# Shaping an antibody interface against a carrier domain

The target was a carrier domain-containing protein from a Planctomycetota bacterium, possibly just one domain of it. Its site was a largely helical surface, with hydrophobic side chains set among polar and charged ones, bordered by a loop.

Target sequence: MSQAIPDVVYAALAAQLGIPAADLVRRQDDGLDRLGLDSHGLMRVLLDVERALGLPSLDLDDAALESPATLVAGVAAVARGP

Starting antibody Fv: VH: QVQLQESGPGLVAPSQSLSITCTVSGFSLRFYDVNWVRQPPGKGLEWLGMIWTDGNTNYNSALKSRLSISKDNSKSQVFLKMNSLHTDDTARYYCAREYVFSLDYWGQGTTVTVSS VL: DIVLTQSPASLSASVGETVTITCRASGNIDNLLAWYQQKQGKSPQLLVYYADRLADGVPSRFSGSGSGTQYSLKINSLQPDDFGSYYCQHGDDITTFGGGTKLEIK

This is the structural model for those sequences.
């Protein structure tokens, strides 16, 4: 069974932040930097998501990189393809 | 469209300082680290240092005493300063965006000649 | 600090041949290895990141492989446009490059 995109993204964020995924869902509109994600943590998340979902390079717009919710939406847009 | 562009002095005398500006567009310095790399004529690539999104820096240990990297997020600019220039600092200087510990977009580079 | 030893330093090959360039790390780098192509007078361009992931727009005749301390870039069916210099790179907090491989037309 393939994992849903939100589940993959939240799991990757939780691994980097040490925050349970359920808490991140409740804070899904908080800035990633306010949640404590530094740039190398963000790059680890993007790599983990690419690998888990079999996606190409995630070249997301800045707006997608703001929060957990925007990141989920951005990854979903890449997964739909052109 | 992601772009980086370096602007530097061209010719500099030995013992003086080098300042190069990297102007970026198509991405925010809030979200991506930027690296500096140089290449002497006919030689390989040499990493100089980087600046994190939060403003922290790491440097090539052999050059650290002479290097300073800073940025201005509101202007989309990253700055490289190198003090106490030698003729063997003659090189093409690049800035590059970091993606997943790799450098996915590079500027065209600017050549700096250090001549006595 | 990690040291990357790239081999060969230069290589001559004909259009249509398959070549392999290697990069050996002085310690385990956990697939944090990239490959770059640099054509004469141009900026480097990313080919491969995370050892085996192709960068966007890179032809599938390029492939990366390896793990631990041993990594390779393979170029199948060389095209005229593939001649130039190739560099491997490792980075985390500190970045380093291999010494380069010149790929020349035979």

All structures and binding effects described here were predicted by computation, not measured. Residues are numbered sequentially along each chain, rather than by an antibody convention.

Initially, heavy CDR-H1 reached target Asp62, Leu65 and Glu66, while CDR-H1 and CDR-H2 met Ser39 and His40. CDR-H3 covered target Met43 and Leu47, and light CDR-L2 faced Glu50 and Arg51. This design was the first lead.

## Trial 1

Heavy Glu98 to Ile (CDR-H3) with light Asp93 to Tyr (CDR-L3) left the ranking essentially unchanged. Both acids had only grazed the target, whereas Ile98 rested against target Met43 and Tyr93 against His40. However, heavy Tyr32 and Tyr99 lost Met43, and heavy Asp33 lost its hydrogen bond to His40, so gains and losses may have cancelled. The starting design remained the current lead.

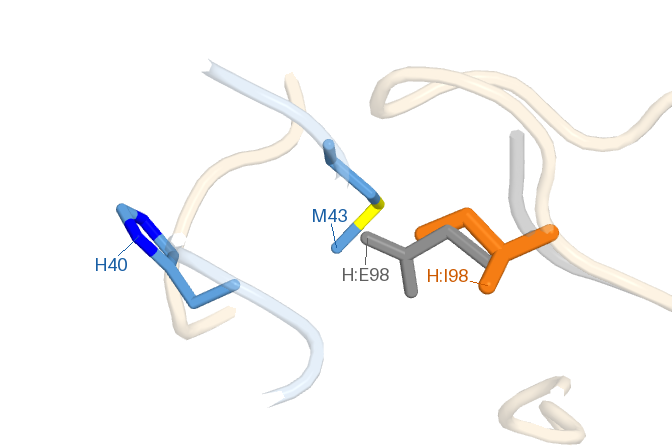
Heavy Glu98 to Ile beside target His40 and Met43, with the old side chain gray, the new one orange and target residues blue. Each close-up shows one of several predicted models, with close polar atoms joined by dashes; only those that persist from model to model count as bonds in the text.

## Trial 2

Heavy Asp33 to Asn (CDR-H1) with light Asp92 to Tyr (CDR-L3) ranked far worse, and no reliable complex emerged. Asp33 had hydrogen-bonded to target Ser39 and His40, while Asp92 merely brushed His40. The neutral amide may have been a poorer acceptor, or the tyrosine too bulky.

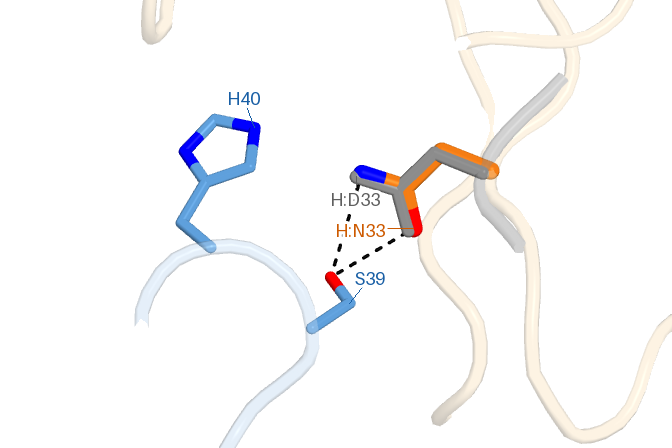
Heavy Asp33 to Asn near target Ser39 and His40.

## Trial 3

Heavy Thr53 to Arg (CDR-H2) with light Tyr50 to Trp (CDR-L2) was predicted to impair binding severely. Thr53 had touched target Ser39, and Tyr50 had lain against Leu47 and Arg51. Both replacements were larger, but with the variant's placement uncertain, crowding was only a possibility.

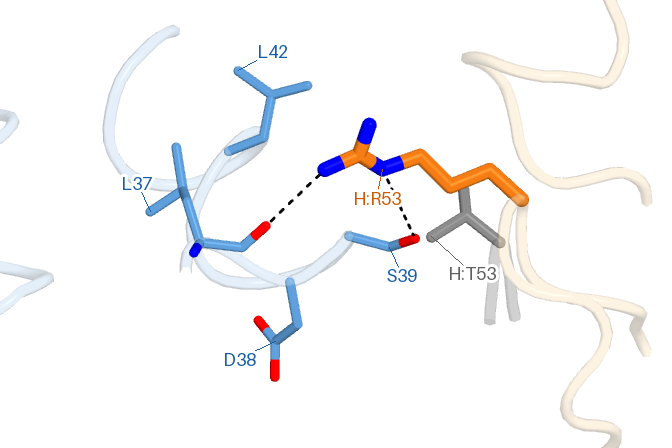
Heavy Thr53 to Arg near target Leu37, Asp38, Ser39 and Leu42.

## Trial 4

Heavy Tyr32 to Asp (CDR-H1) with heavy Tyr99 to Leu (CDR-H3) came out far behind in the prediction, without a dependable binding mode. Tyr32 had covered target Met43 and Leu65, a poor setting for a carboxylate. Tyr99 had combined nonpolar contact with hydrogen bonds to target Glu50 and the Leu58 backbone, which a leucine side chain cannot form.

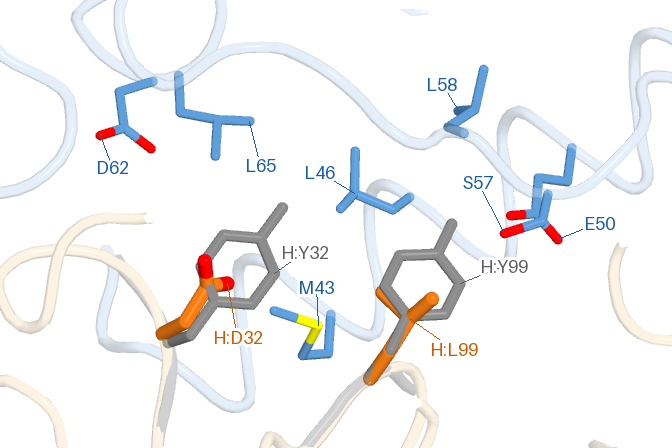
Heavy Tyr99 to Leu and Tyr32 to Asp, overlaid on the earlier pose, near target Met43, Glu50, Leu58 and Leu65.

## Trial 5

For heavy Phe31 to Tyr (CDR-H1) with light Asp92 to Trp, the predicted effect was strongly negative. Phe31 had nestled against target Asp62, Leu65 and Glu66. Either its added hydroxyl or the large ring near target His40 might have fitted poorly, but the complex was too uncertain to tell.

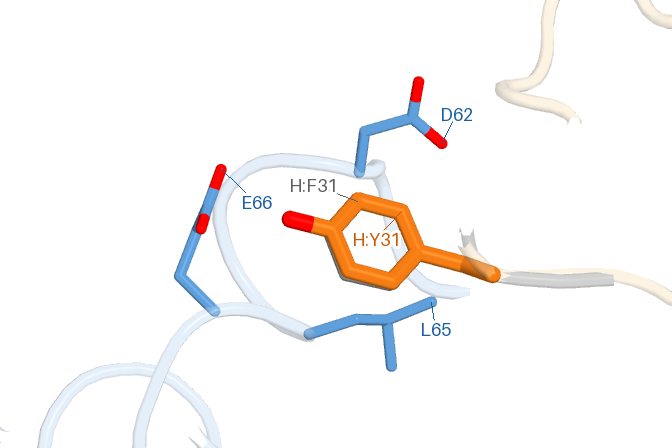
Heavy Phe31 to Tyr, overlaid on the earlier pose, near target Asp62, Leu65 and Glu66.

## Trial 6

Heavy Asp33 to Arg with light Tyr50 to Asp was expected to reduce affinity greatly, and the antibody found no convincing orientation. One mutation replaced the short acceptor for target Ser39 and His40 with a long cationic donor. The other removed the ring covering target Leu47 and Arg51. Either could have been responsible.

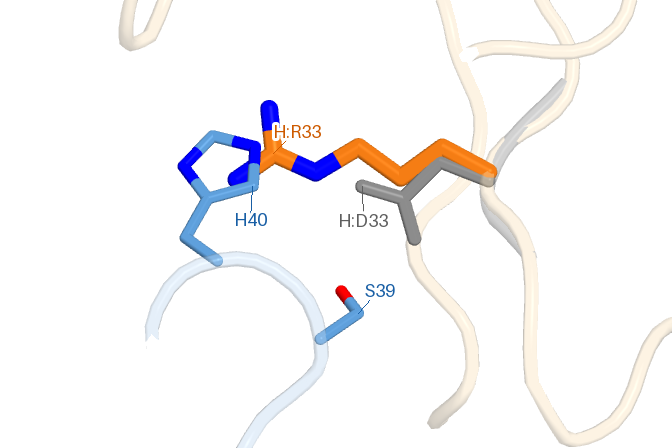
Heavy Asp33 to Arg, overlaid on the earlier pose, near target Ser39 and His40.

## Trial 7

Heavy Trp52 to His (CDR-H2) with light Tyr50 to Trp ranked much worse. His52 still touched target His40 and added a hydrogen bond to Ser39, while Trp50 retained Leu47 and Arg51. These contacts did not explain the decline, although Trp50 had now appeared in two poor variants.

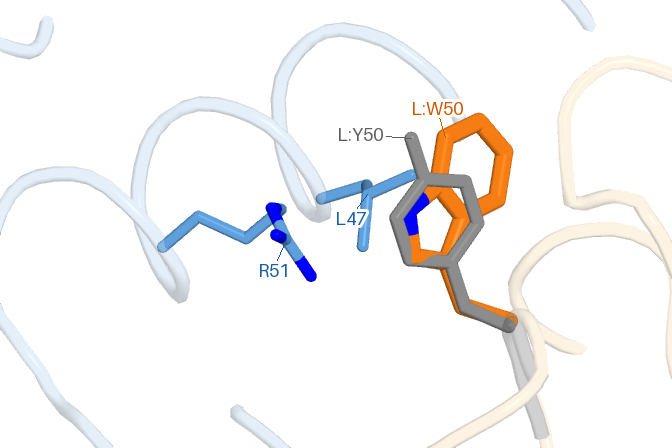
Light Tyr50 to Trp beside target Leu47 and Arg51.

## Trial 8

Heavy Glu98 to Tyr with light Arg53 to Leu (CDR-L2) came out behind in the prediction. Tyr98 reached target Met43, but heavy Tyr32 and Tyr99 lost it, as in trial 1. Arg53 had lain along target Glu50 and Arg51, forming a salt bridge to Glu50 and a hydrogen bond to the Leu55 backbone. Leucine only skimmed Glu50, probably leaving this edge poorly covered.

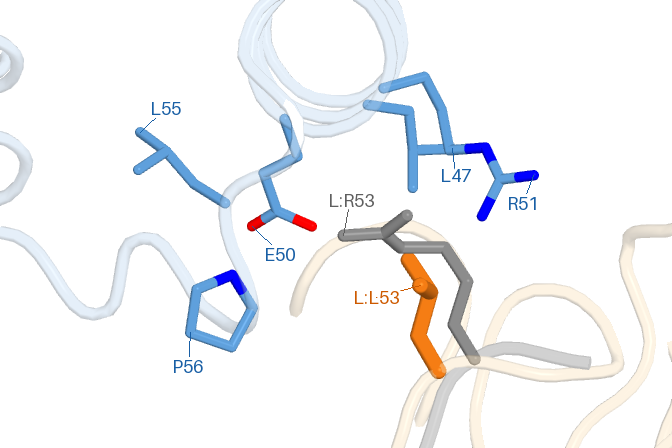
Light Arg53 to Leu near target Glu50, Arg51 and Leu55.

## Trial 9

Heavy Phe31 to Ile with heavy Phe101 to Leu (CDR-H3) was predicted to impair binding substantially. Ile31 kept target Asp62 and Leu65 but lost Glu66, while Leu101 still met His40 and Arg44. The salt bridge from heavy Arg97 to target Asp59 also disappeared. Smaller aliphatic groups may have filled these surfaces less well than flat rings.

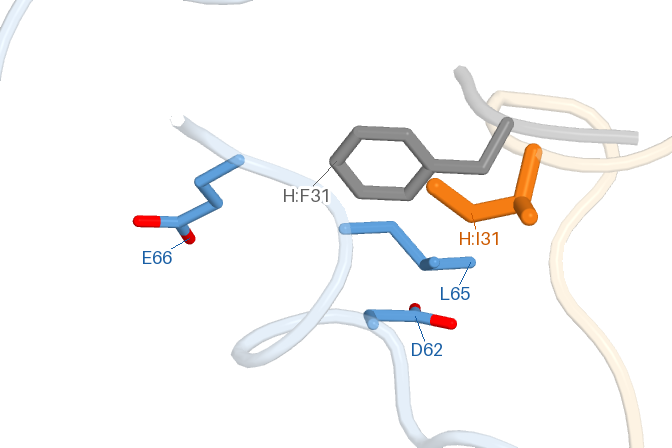
Heavy Phe31 to Ile beside target Asp62, Leu65 and Glu66.

## Trial 10

Heavy Asp33 to Asn with heavy Tyr99 to Phe fell far behind in the prediction and yielded no trustworthy complex. Both mutations nearly preserved shape, but removed the charge facing target Ser39 and His40 and the hydroxyl available to Glu50. This suggested that polar chemistry mattered at one or both positions.

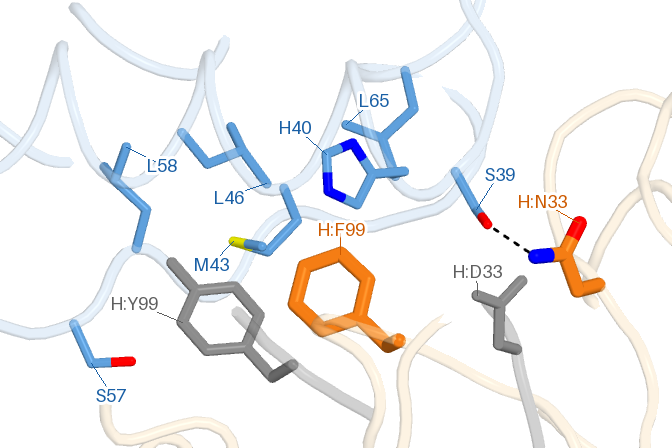
Heavy Tyr99 to Phe and Asp33 to Asn near target Ser39, His40, Met43 and Leu58.

## Trial 11

The predicted effect of heavy Arg30 to Gly (CDR-H1) with heavy Thr53 to Glu was negative. Glu53 gained contact with target Asp38 and hydrogen bonds to Ser39, but glycine gave up the salt bridge to Glu66. That loss, or placing one acid beside another, may have outweighed the new bonds.

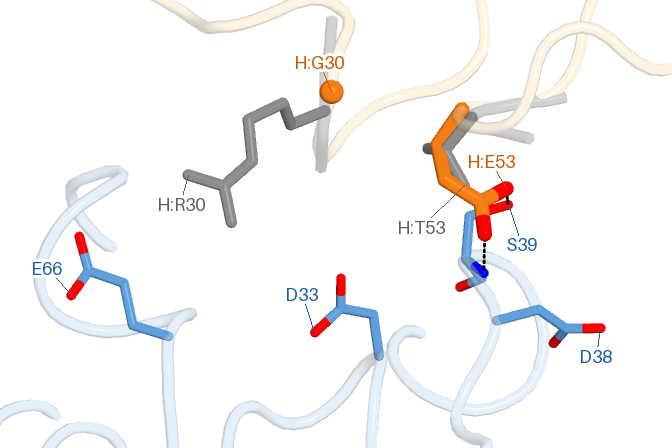
Heavy Thr53 to Glu and Arg30 to Gly near target Asp38, Ser39 and Glu66.

## Trial 12

Heavy Phe31 to Leu with heavy Tyr99 to Leu ranked far worse, and its docking could not be trusted. Leucine preserved hydrophobicity, but probably could not replace the ring against target Asp62, Leu65 and Glu66, or the hydrogen-bonding ring beside Glu50 and Leu58.

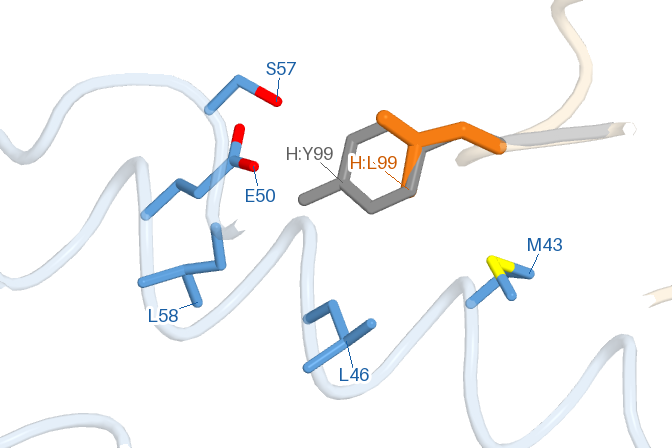
Heavy Tyr99 to Leu, overlaid on the earlier pose, near target Met43, Glu50 and Leu58.

## Trial 13

Heavy Trp52 to Phe with heavy Val100 to Ile (CDR-H3) was predicted to improve binding. Phe52 maintained contact with target His40. Ile100 kept Met43 and Leu47 and also reached Leu46, plausibly filling the hydrophobic patch better with its extra carbon. Nearby, heavy Glu98 gained a hydrogen bond to His40, and heavy Phe101 picked up Met43 as Tyr99 lost it. Both mutations were carried forward in the current lead.

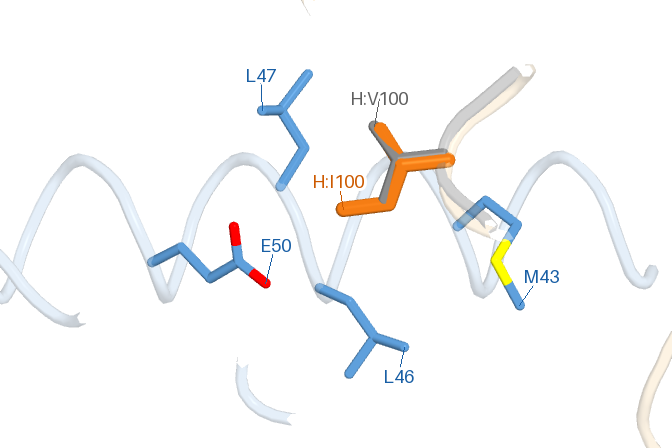
Heavy Val100 to Ile beside target Met43, Leu46 and Leu47.

## Trial 14

Light Arg53 to Trp with light Asp56 to Asn (CDR-L2) came out ahead of the current lead in the prediction. Trp53 surrendered arginine's salt bridge and hydrogen bond, but spread across target Glu50, Arg51 and Pro56. Broad coverage, which leucine had lacked, may therefore have mattered more than charge. Asn56 touched target Ser57, where aspartate had made no lasting contact, and light framework Tyr49 gained a hydrogen bond to the Ser57 backbone. Both mutations joined the current lead.

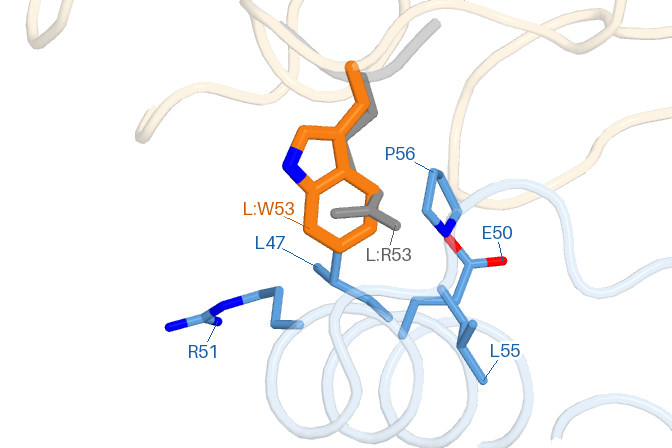
Light Arg53 to Trp beside target Glu50, Arg51 and Pro56.

## Trial 15

Heavy Asp33 to Phe with light Asn56 to Ser was expected to reduce affinity sharply, and no credible arrangement was found. Phenylalanine could not supply aspartate's hydrogen bond to target Ser39, and the shorter serine may have lost touch with Ser57.

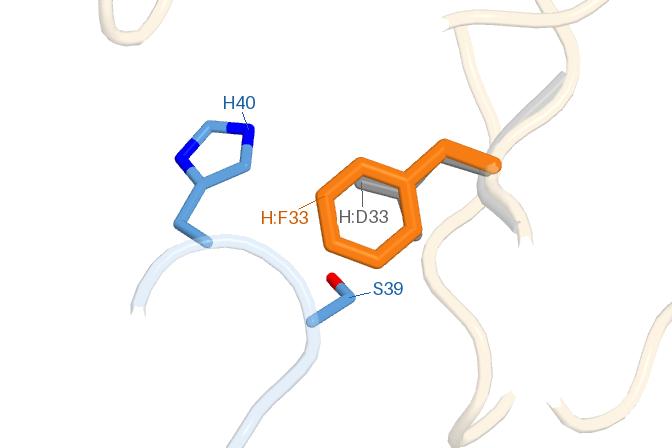
Heavy Asp33 to Phe, overlaid on the earlier pose, near target Ser39 and His40.

## Trial 16

Heavy Phe27 to Asn (CDR-H1) with heavy Ile100 to Leu ranked worse than the current lead. Position 27 remained marginal to target Asp62, and Leu100 retained Met43, Leu46 and Leu47. However, heavy Tyr99 lost Glu50 while regaining the Leu58 backbone, and heavy Tyr32 lost Met43. Altered branching at position 100, or weaker support for CDR-H1, may have shifted these neighbors.

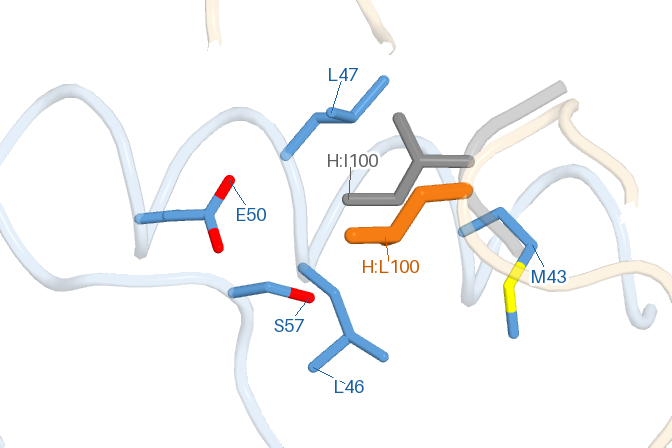
Heavy Ile100 to Leu beside target Met43, Leu46 and Leu47.

## Trial 17

Heavy Phe101 to Leu with light Asp93 to Arg was predicted to impair binding. Arg93 formed a salt bridge to target Asp38 and a hydrogen bond to His40. Leu101, however, lost Met43 and scarcely reached His40 or Arg44, while heavy Phe52 and Glu98 also lost His40. The new polar contacts apparently did not compensate, and the current lead stood.

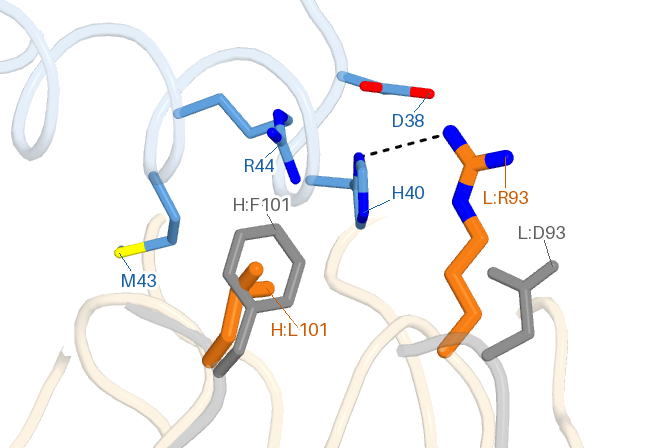
Heavy Phe101 to Leu and light Asp93 to Arg near target Asp38, His40, Met43 and Arg44.

## The final design

The best design came from trial 14 and carried heavy Trp52 to Phe and Val100 to Ile, plus light Arg53 to Trp and Asp56 to Asn. It ranked better than the start, with a confidently predicted interface.

Final sequence: VH: QVQLQESGPGLVAPSQSLSITCTVSGFSLRFYDVNWVRQPPGKGLEWLGMIFTDGNTNYNSALKSRLSISKDNSKSQVFLKMNSLHTDDTARYYCAREYIFSLDYWGQGTTVTVSS VL: DIVLTQSPASLSASVGETVTITCRASGNIDNLLAWYQQKQGKSPQLLVYYADWLANGVPSRFSGSGSGTQYSLKINSLQPDDFGSYYCQHGDDITTFGGGTKLEIK

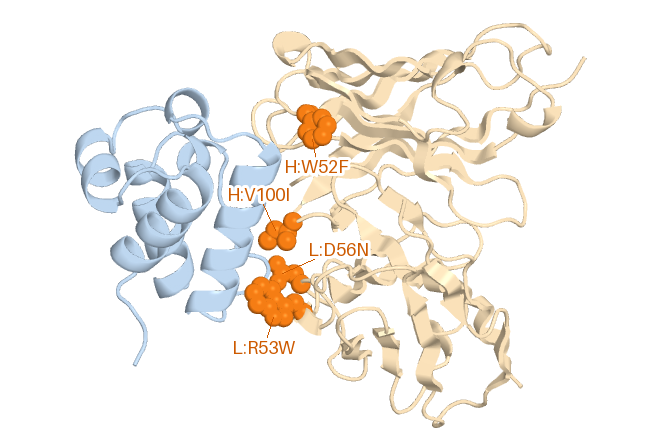
The final complex, with the target pale blue, the binder pale orange and the mutated side chains as orange spheres.

## What the target wants

Because mutations came in pairs, individual preferences remained inferences. The predictions favored hydrophobic coverage of target Met43, Leu46 and Leu47, centered on heavy Ile100 and flanked by aromatic heavy Tyr32, Tyr99 and Phe101. They also favored heavy Phe31 against target Leu65, heavy Phe52 against His40, light Tyr50 over Leu47 and Arg51, and broad light Trp53 with neutral Asn56 along the Pro56–Ser57 loop.

The favored polar partners were heavy Asp33 for target Ser39, heavy Arg30 for Glu66, and the hydroxyls of heavy Tyr99 and light Tyr49 for Glu50.

The predictions argued against replacing heavy Phe31, Asp33, Tyr99 or Phe101, or light Tyr50, even conservatively, and against bulky rings at light position 92. Extra polar contacts around target Asp38 to His40 were not enough when established contacts were given up.